Designing a minibinder against bacterial ribosome-binding factor A

Target sequence: MSTYQRPERVAQQLTQILSALLRQGVRDPRVTPLTITRVRMSPDLRVADINVVPLGGDGNGEELVAGLESATGFLRRQVGRQLRLRHTPELRFHLDTMLDQAIEMTRLLDRMSSEREE

Starting binder: SKAQLRAIFNFLKRFRDEYSEQWAAAADADDDEDDDELFQVGNGLISGRNRRRIKYVREKFDEARAILDELDQ

Structure prediction before any mutation:
Amino acid sequence: MSTYQRPERVAQQLTQILSALLRQGVRDPRVTPLTITRVRMSPDLRVADINVVPLGGDGNGEELVAGLESATGFLRRQVGRQLRLRHTPELRFHLDTMLDQAIEMTRLLDRMSSEREE
Amino acid sequence: SKAQLRAIFNFLKRFRDEYSEQWAAAADADDDEDDDELFQVGNGLISGRNRRRIKYVREKFDEARAILDELDQ
């Protein structure tokens, strides 16, 4: 019996397709160079949640996501041409703040350690 | 406080679990890696800069765990 998870395979394909499309660029100037950090497919393959960060660290993440949302129709259409599914998934873009939050937790830990030593 | 330390540890543990492939791949991140170099990890990409940041989070996760283990004895 097959044991691989189909949503994970689609997520890998989508990451490759979207990375290539976004490297070519879109017309919205808010869509600056970015990194796709995670793609999750819904079990029915109808929704893709795409986590992104600005490449280089200096970009405005809120503007980046807004630009991606304005470009969703174009991006979804291009994805549909390359991804062989019965339904092209809806693309939902999110700014990935989990690493930034983890770094803030490390700073809290460092402060607690410093206060204990005093 | 111990409660604050446990909350920090639990958040870092959740980060590890949700980004488990990036967590594992960052264990041997190198300070000489270009910040903008991209690494394919699972179904995502991660920059050299962020690989090094995750490596630092791993070190702090171990530190928080060690402190909690001491306090629980």

All structures and binding effects here are computed rather than measured, and they may be mistaken.

1. Problem: For the binder's L12→I/E63→Q variant, which way does predicted binding move? Solution: Neither way, appreciably. In the first helix, I12 keeps leucine's contact with target M105 but not A102. In the second, Q63 removes a negative charge near target D110 but leaves L109. The starting design remains the running best, and only improvements are carried forward.

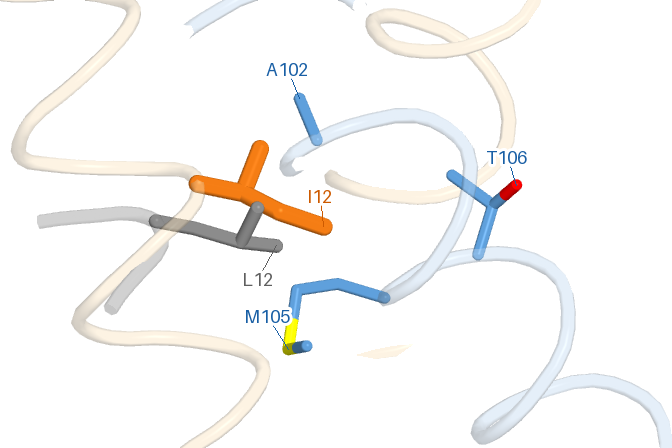
L12→I beside target A102, M105 and T106, with the old side chain gray, the new one orange and target residues blue. In every panel, a dashed line is a polar contact in that particular model; the text follows the consensus of the predictions, so the two can differ.

2. Problem: If we swap in L5→R/V57→A, is the binder predicted to hold on any differently? Solution: Not really. In the first helix, R5 reaches target M112 but brings positive charge near target R116. In the second, the smaller A57 trades target A102 and I103 for T106.

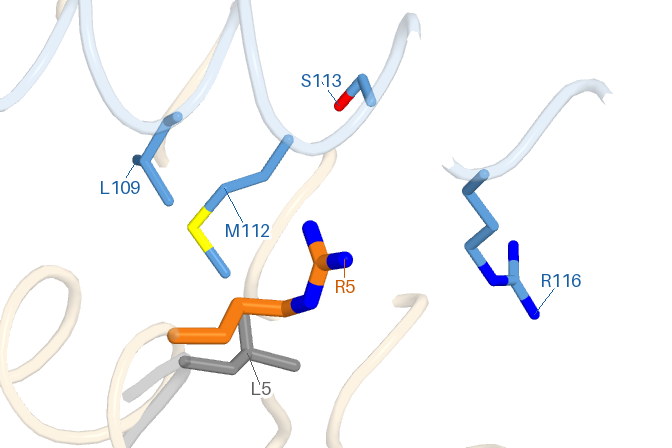
L5→R with target L109, M112, S113 and R116.

3. Problem: Is K60→I/E63→Q predicted to bind more tightly than the running best? Solution: No, less tightly. I60 still lies against target T106 and L109 but cannot form lysine's salt bridge to D110, and Q63 leaves target L109. Since E63→Q was tolerated in step 1, suspicion falls on isoleucine, whose branched shape suits helices less well, though neither replacement is isolated.

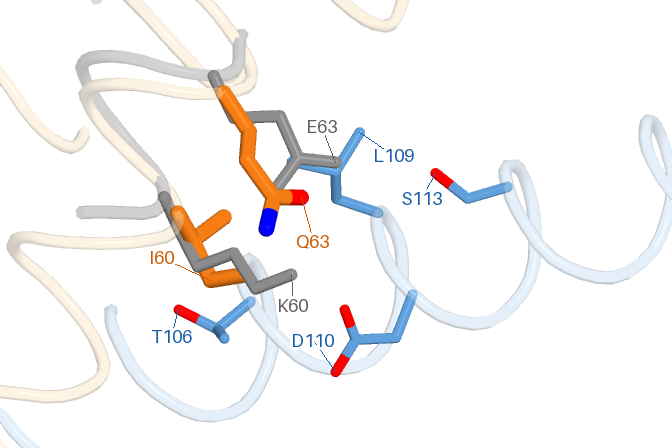
K60→I/E63→Q with target T106, L109, D110 and S113.

4. Problem: Does L45→N/R53→S raise, lower or preserve predicted binding? Solution: It roughly preserves it. Binder position 45, in the second strand, hydrogen-bonds to target I36 through the backbone, which asparagine does equally well. In the second helix, S53 keeps target L99 but gives up I103 and the salt bridge to D100, which therefore looks dispensable.

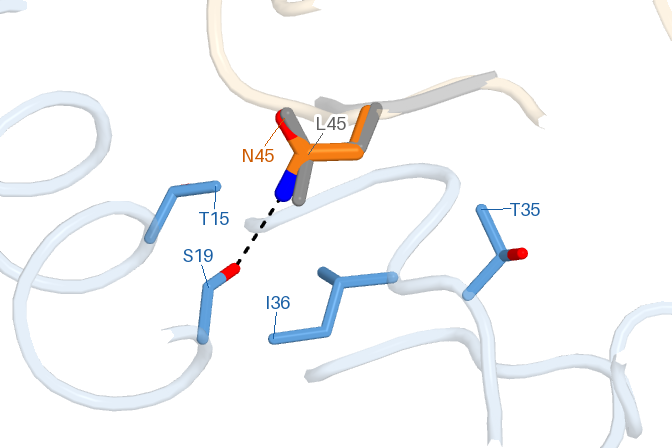
L45→N with target T15, S19, T35 and I36.

5. Problem: How does L12→I/F15→Q alter modelled recognition of the target? Solution: Recognition worsens. In the first helix, F15 covers target M98, L99 and A102, whereas polar Q15 reaches only M98. Binder I12 and F11 also lose target A102. L12→I was tolerated in step 1, so stripping hydrophobic cover at position 15 is the likelier cause.

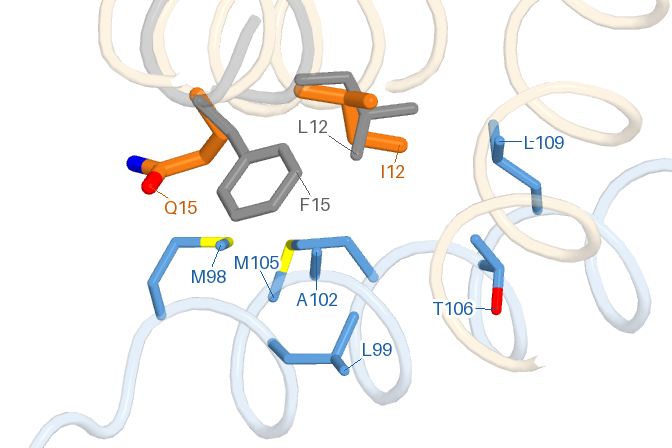
L12→I/F15→Q with target M98, L99, A102, M105, T106 and L109.

6. Problem: Is E21→L/R53→M a predicted gain in affinity? Solution: No, it is about unchanged. Binder position 21, in the first helix, has no lasting contact as either residue. M53 retains target I103 while losing L99 and the D100 salt bridge, again suggesting that this charge pair matters little.

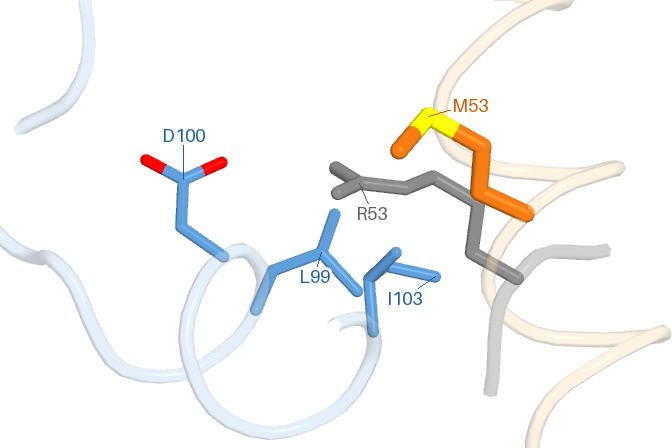
R53→M with target L99, D100 and I103.

7. Problem: For F11→Y, what is the direction of any predicted change in binding? Solution: There is essentially none. The first-helix ring still rests on target Q101, A102 and M105. Tyrosine adds a hydrogen bond to Q101 but loses M98, apparently an even exchange.

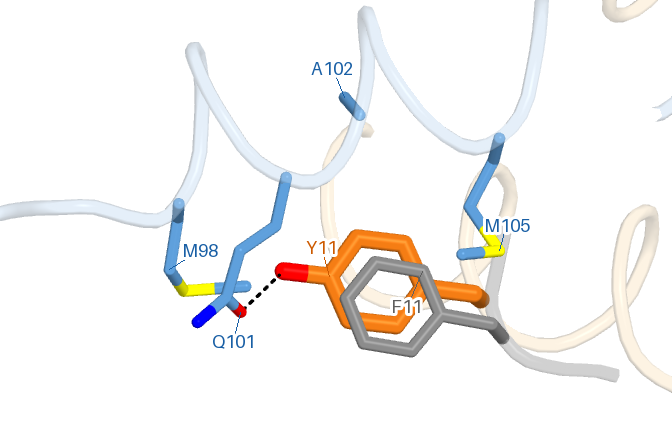
F11→Y with target M98, Q101, A102 and M105.

8. Problem: With I8→W/E18→Y swapped in, does the modelled grip change? Solution: Yes, it loosens. Both first-helix residues gain contacts: W8 adds target M112 to M105, L108 and L109, while Y18 goes from glutamate's glancing touch to hydrogen bonds with target N51 and D96. However, the pose shifts, and binder F11 and L12 lose target M98 and M105, respectively. The added bulk may unseat the helix, though neither ring can be singled out.

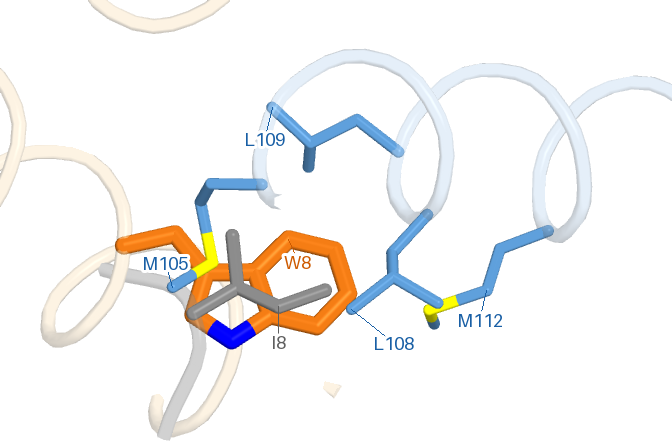
I8→W with target M105, L108, L109 and M112.

9. Problem: Is E18→P expected to bind more tightly than the running best? Solution: No, less tightly. E18 only grazes target R38 and M98, and P18 only R38, so little direct contact is lost. Proline lacks the backbone NH that a helix needs and probably distorts the binder's first helix, where L12 loses target M105.

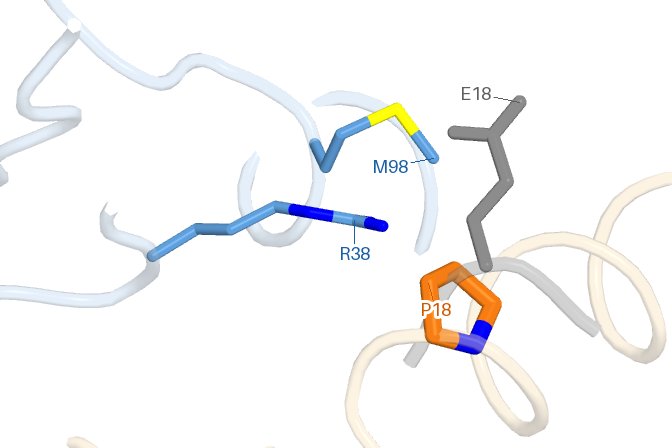
E18→P with target R38 and M98.

10. Problem: Does V57→Y raise, lower or preserve computed binding? Solution: It lowers it. Tyrosine keeps valine's contacts with target A102 and I103, adds L99 and T106, and hydrogen-bonds to the L99 backbone. Yet binder L12 loses target A102 and M105, and binder R53 loses L99. With alanine tolerated in step 2, the ring seems too large for this site.

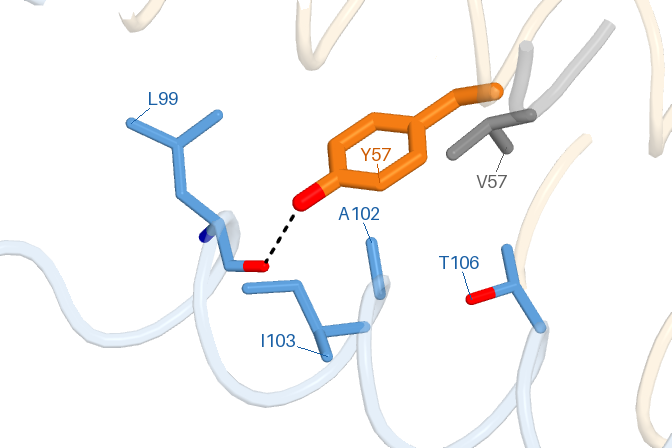
V57→Y with target L99, A102, I103 and T106.

11. Problem: How does Q4→E/G48→A alter predicted recognition? Solution: It is much the same. Near the start of the first helix, E4 touches target M112 as the similarly shaped glutamine does. Binder position 48, in the second helix, stays without a stable contact.

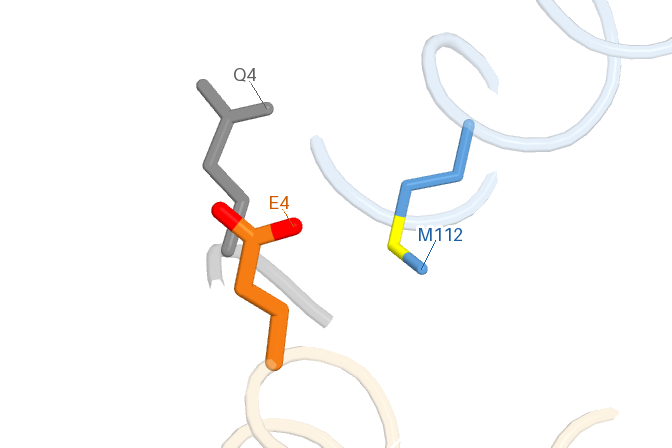
Q4→E with target M112.

12. Problem: Is K60→M a gain-of-affinity replacement in the model? Solution: No, predicted affinity holds about level. Methionine loses the salt bridge to target D110, but its long, flexible chain lies along T106 and L109 as lysine's does. Losing that bridge is thus unlikely to explain step 3 by itself.

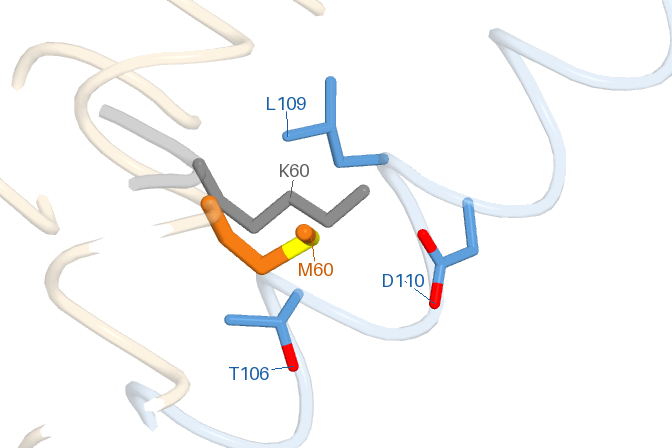
K60→M with target T106, L109 and D110.

13. Problem: For A64→L, which way does computed binding go? Solution: It stays about where it is. Alanine in the binder's second helix already touches target L109, and the larger leucine finds no further partner.

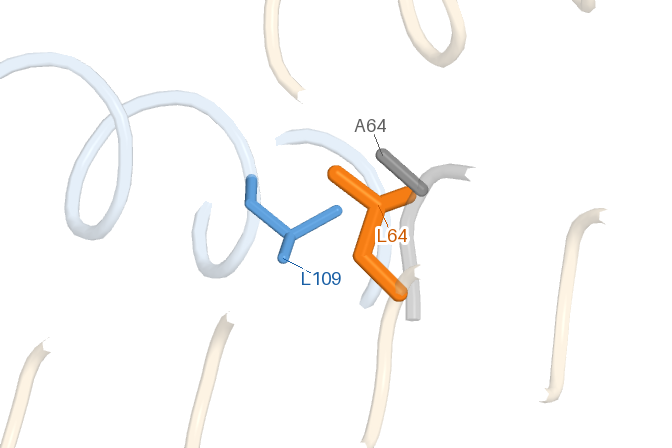
A64→L with target L109.

14. Problem: If we swap in G44→Q, is the binder predicted to hold on differently? Solution: Yes, it holds on better. Glycine in the second strand only brushes the target, whereas Q44 hydrogen-bonds to the backbone of target T37. Binder L45 now bonds to the T35 backbone, and binder L38 and L45 meet target L55, although binder Y19 and Q22 lose their bonds to target N51 and T37. Glutamine may also steady the strand better than flexible glycine. This becomes the running best.

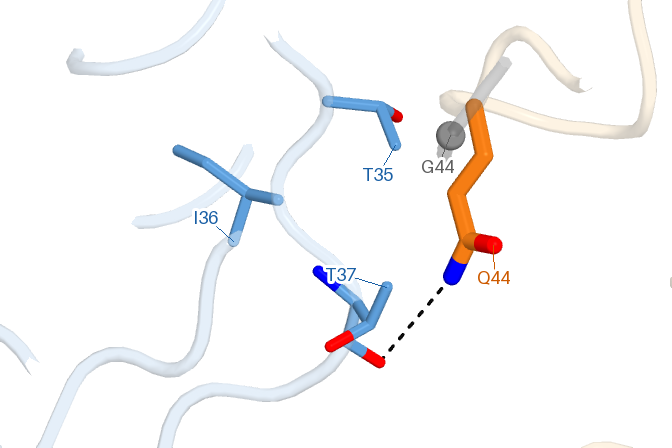
G44→Q with target T35, I36 and T37, the old binder overlaid on the new pose.

15. Problem: Is L45→R predicted to bind more tightly than the running best? Solution: No, less tightly. Arginine keeps leucine's backbone bond to target T35 and its contact with L55, but places a positive charge near target R23. Repulsion is a plausible cost in this setting.

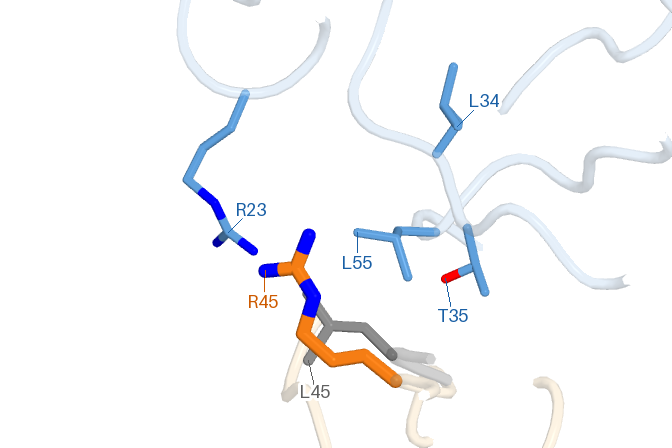
L45→R with target R23, L34, T35 and L55.

16. Problem: Does Y19→N/L45→R raise, lower or preserve modelled binding? Solution: It lowers it. In the first helix, Y19 hydrogen-bonds to target D96 and leans on M98, while the shorter N19 merely skims M98. R45 keeps target T35 and L55. Since L45→R is unfavorable alone, the tyrosine's share of the loss is uncertain.

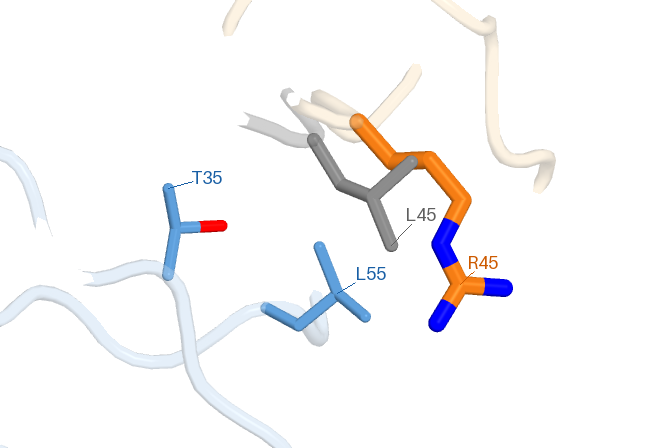
L45→R with target T35 and L55.

17. Problem: How does L45→Q/I67→M alter computed recognition? Solution: It hardly changes. Uncharged Q45 keeps the backbone bond to target T35 and the contact with L55. Late in the second helix, M67 settles against target L109 and R116, which isoleucine only grazes, with no net benefit.

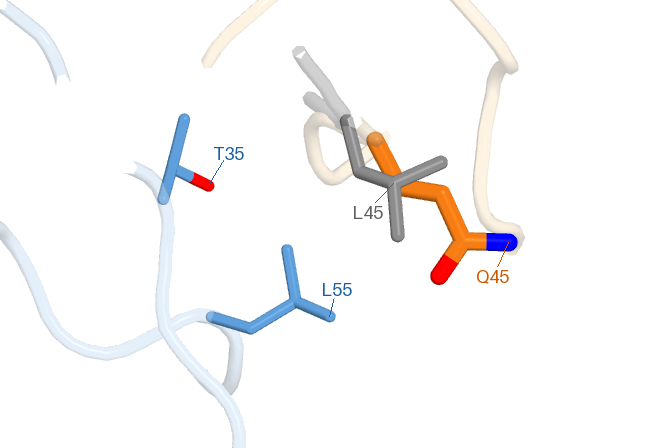
L45→Q with target T35 and L55.

18. Problem: Is Q22→F/L45→R a predicted gain in affinity? Solution: Yes, predicted affinity improves. In the first helix, Q22 scarcely reaches target T37, while F22 lies across T35 and T37, whose methyl groups suit a nonpolar ring. Binder Q44 gains a hydrogen bond to target S19, and binder N43 a backbone bond to target R23. R45 still sits near that like charge. Because L45→R alone is unfavorable, F22 probably drives the gain, by itself or in combination. Both replacements enter the running best.

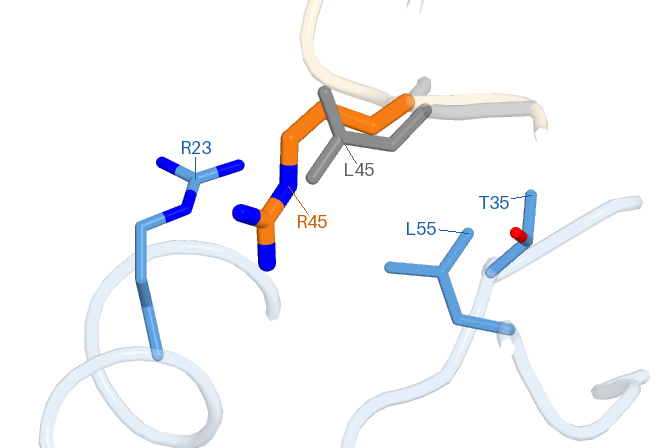
L45→R with target R23, T35 and L55.

19. Problem: For F15→L/N50→M, what is the direction of any predicted change in binding? Solution: Upward. L15 keeps hydrophobic cover on target M98 and L99 but releases A102, and binder E18 takes over from Y19 against M98. In the second helix, M50 only brushes target V53 and L99, where asparagine rests on L99. The contacts do not clearly explain the gain, and neither replacement is isolated. Both are carried forward.

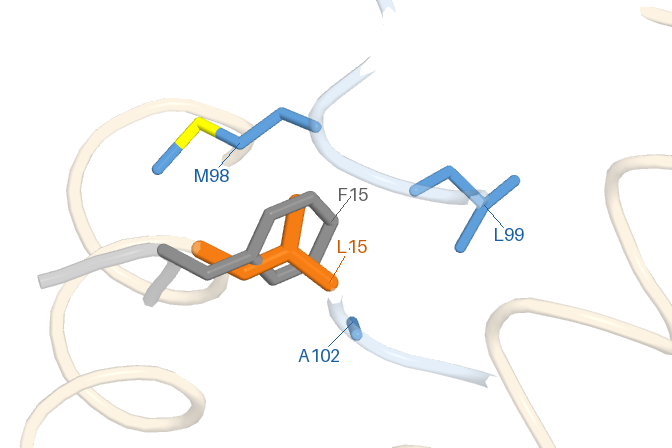
F15→L with target M98, L99 and A102.

The overall best design carries F15→L/Q22→F/G44→Q/L45→R/N50→M. Its modelled interface is confident, and it is predicted to bind far better than the start.

Final binder: SKAQLRAIFNFLKRLRDEYSEFWAAAADADDDEDDDELFQVGNQRISGRMRRRIKYVREKFDEARAILDELDQ

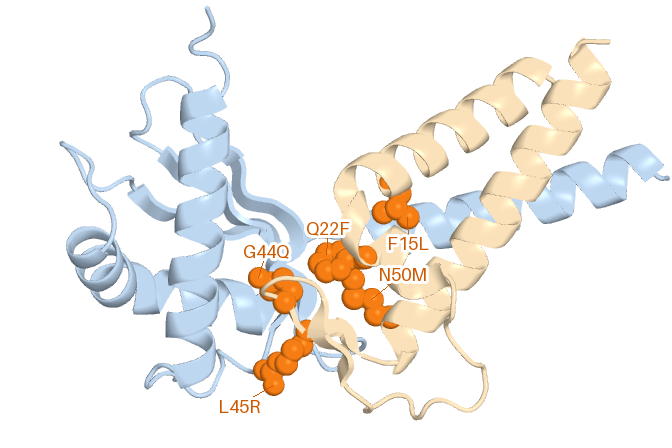
The final complex, with the target pale blue, the binder pale orange and side chains that differ from the start as orange spheres.

The predictions favor a binder that covers two surfaces. Along the target helix from M98 to M112, binder positions 8, 11, 12, 15, 54 and 57 supply a hydrophobic face. They favor a nonpolar residue such as leucine at 15, either phenylalanine or tyrosine at 11, and something small at 57. A long, unbranched side chain suits binder position 60, while the salt bridges to target D100 and D110 each appear optional.

At the target strand around T35 to T37, the predictions favor glutamine at binder position 44 for hydrogen bonding and, probably, phenylalanine at 22 to cover the threonines. Binder Y19 supplies a bond to target D96. Position 45 bonds through its backbone and accepts neutral side chains, while arginine there, near target R23, appears in an improved design only alongside F22.

The predictions disfavor proline at binder position 18, tyrosine at 57, paired large rings at 8 and 18, and probably a polar residue at 15. Extra contacts offer no predicted benefit when they come with the loss of neighboring hydrophobic ones.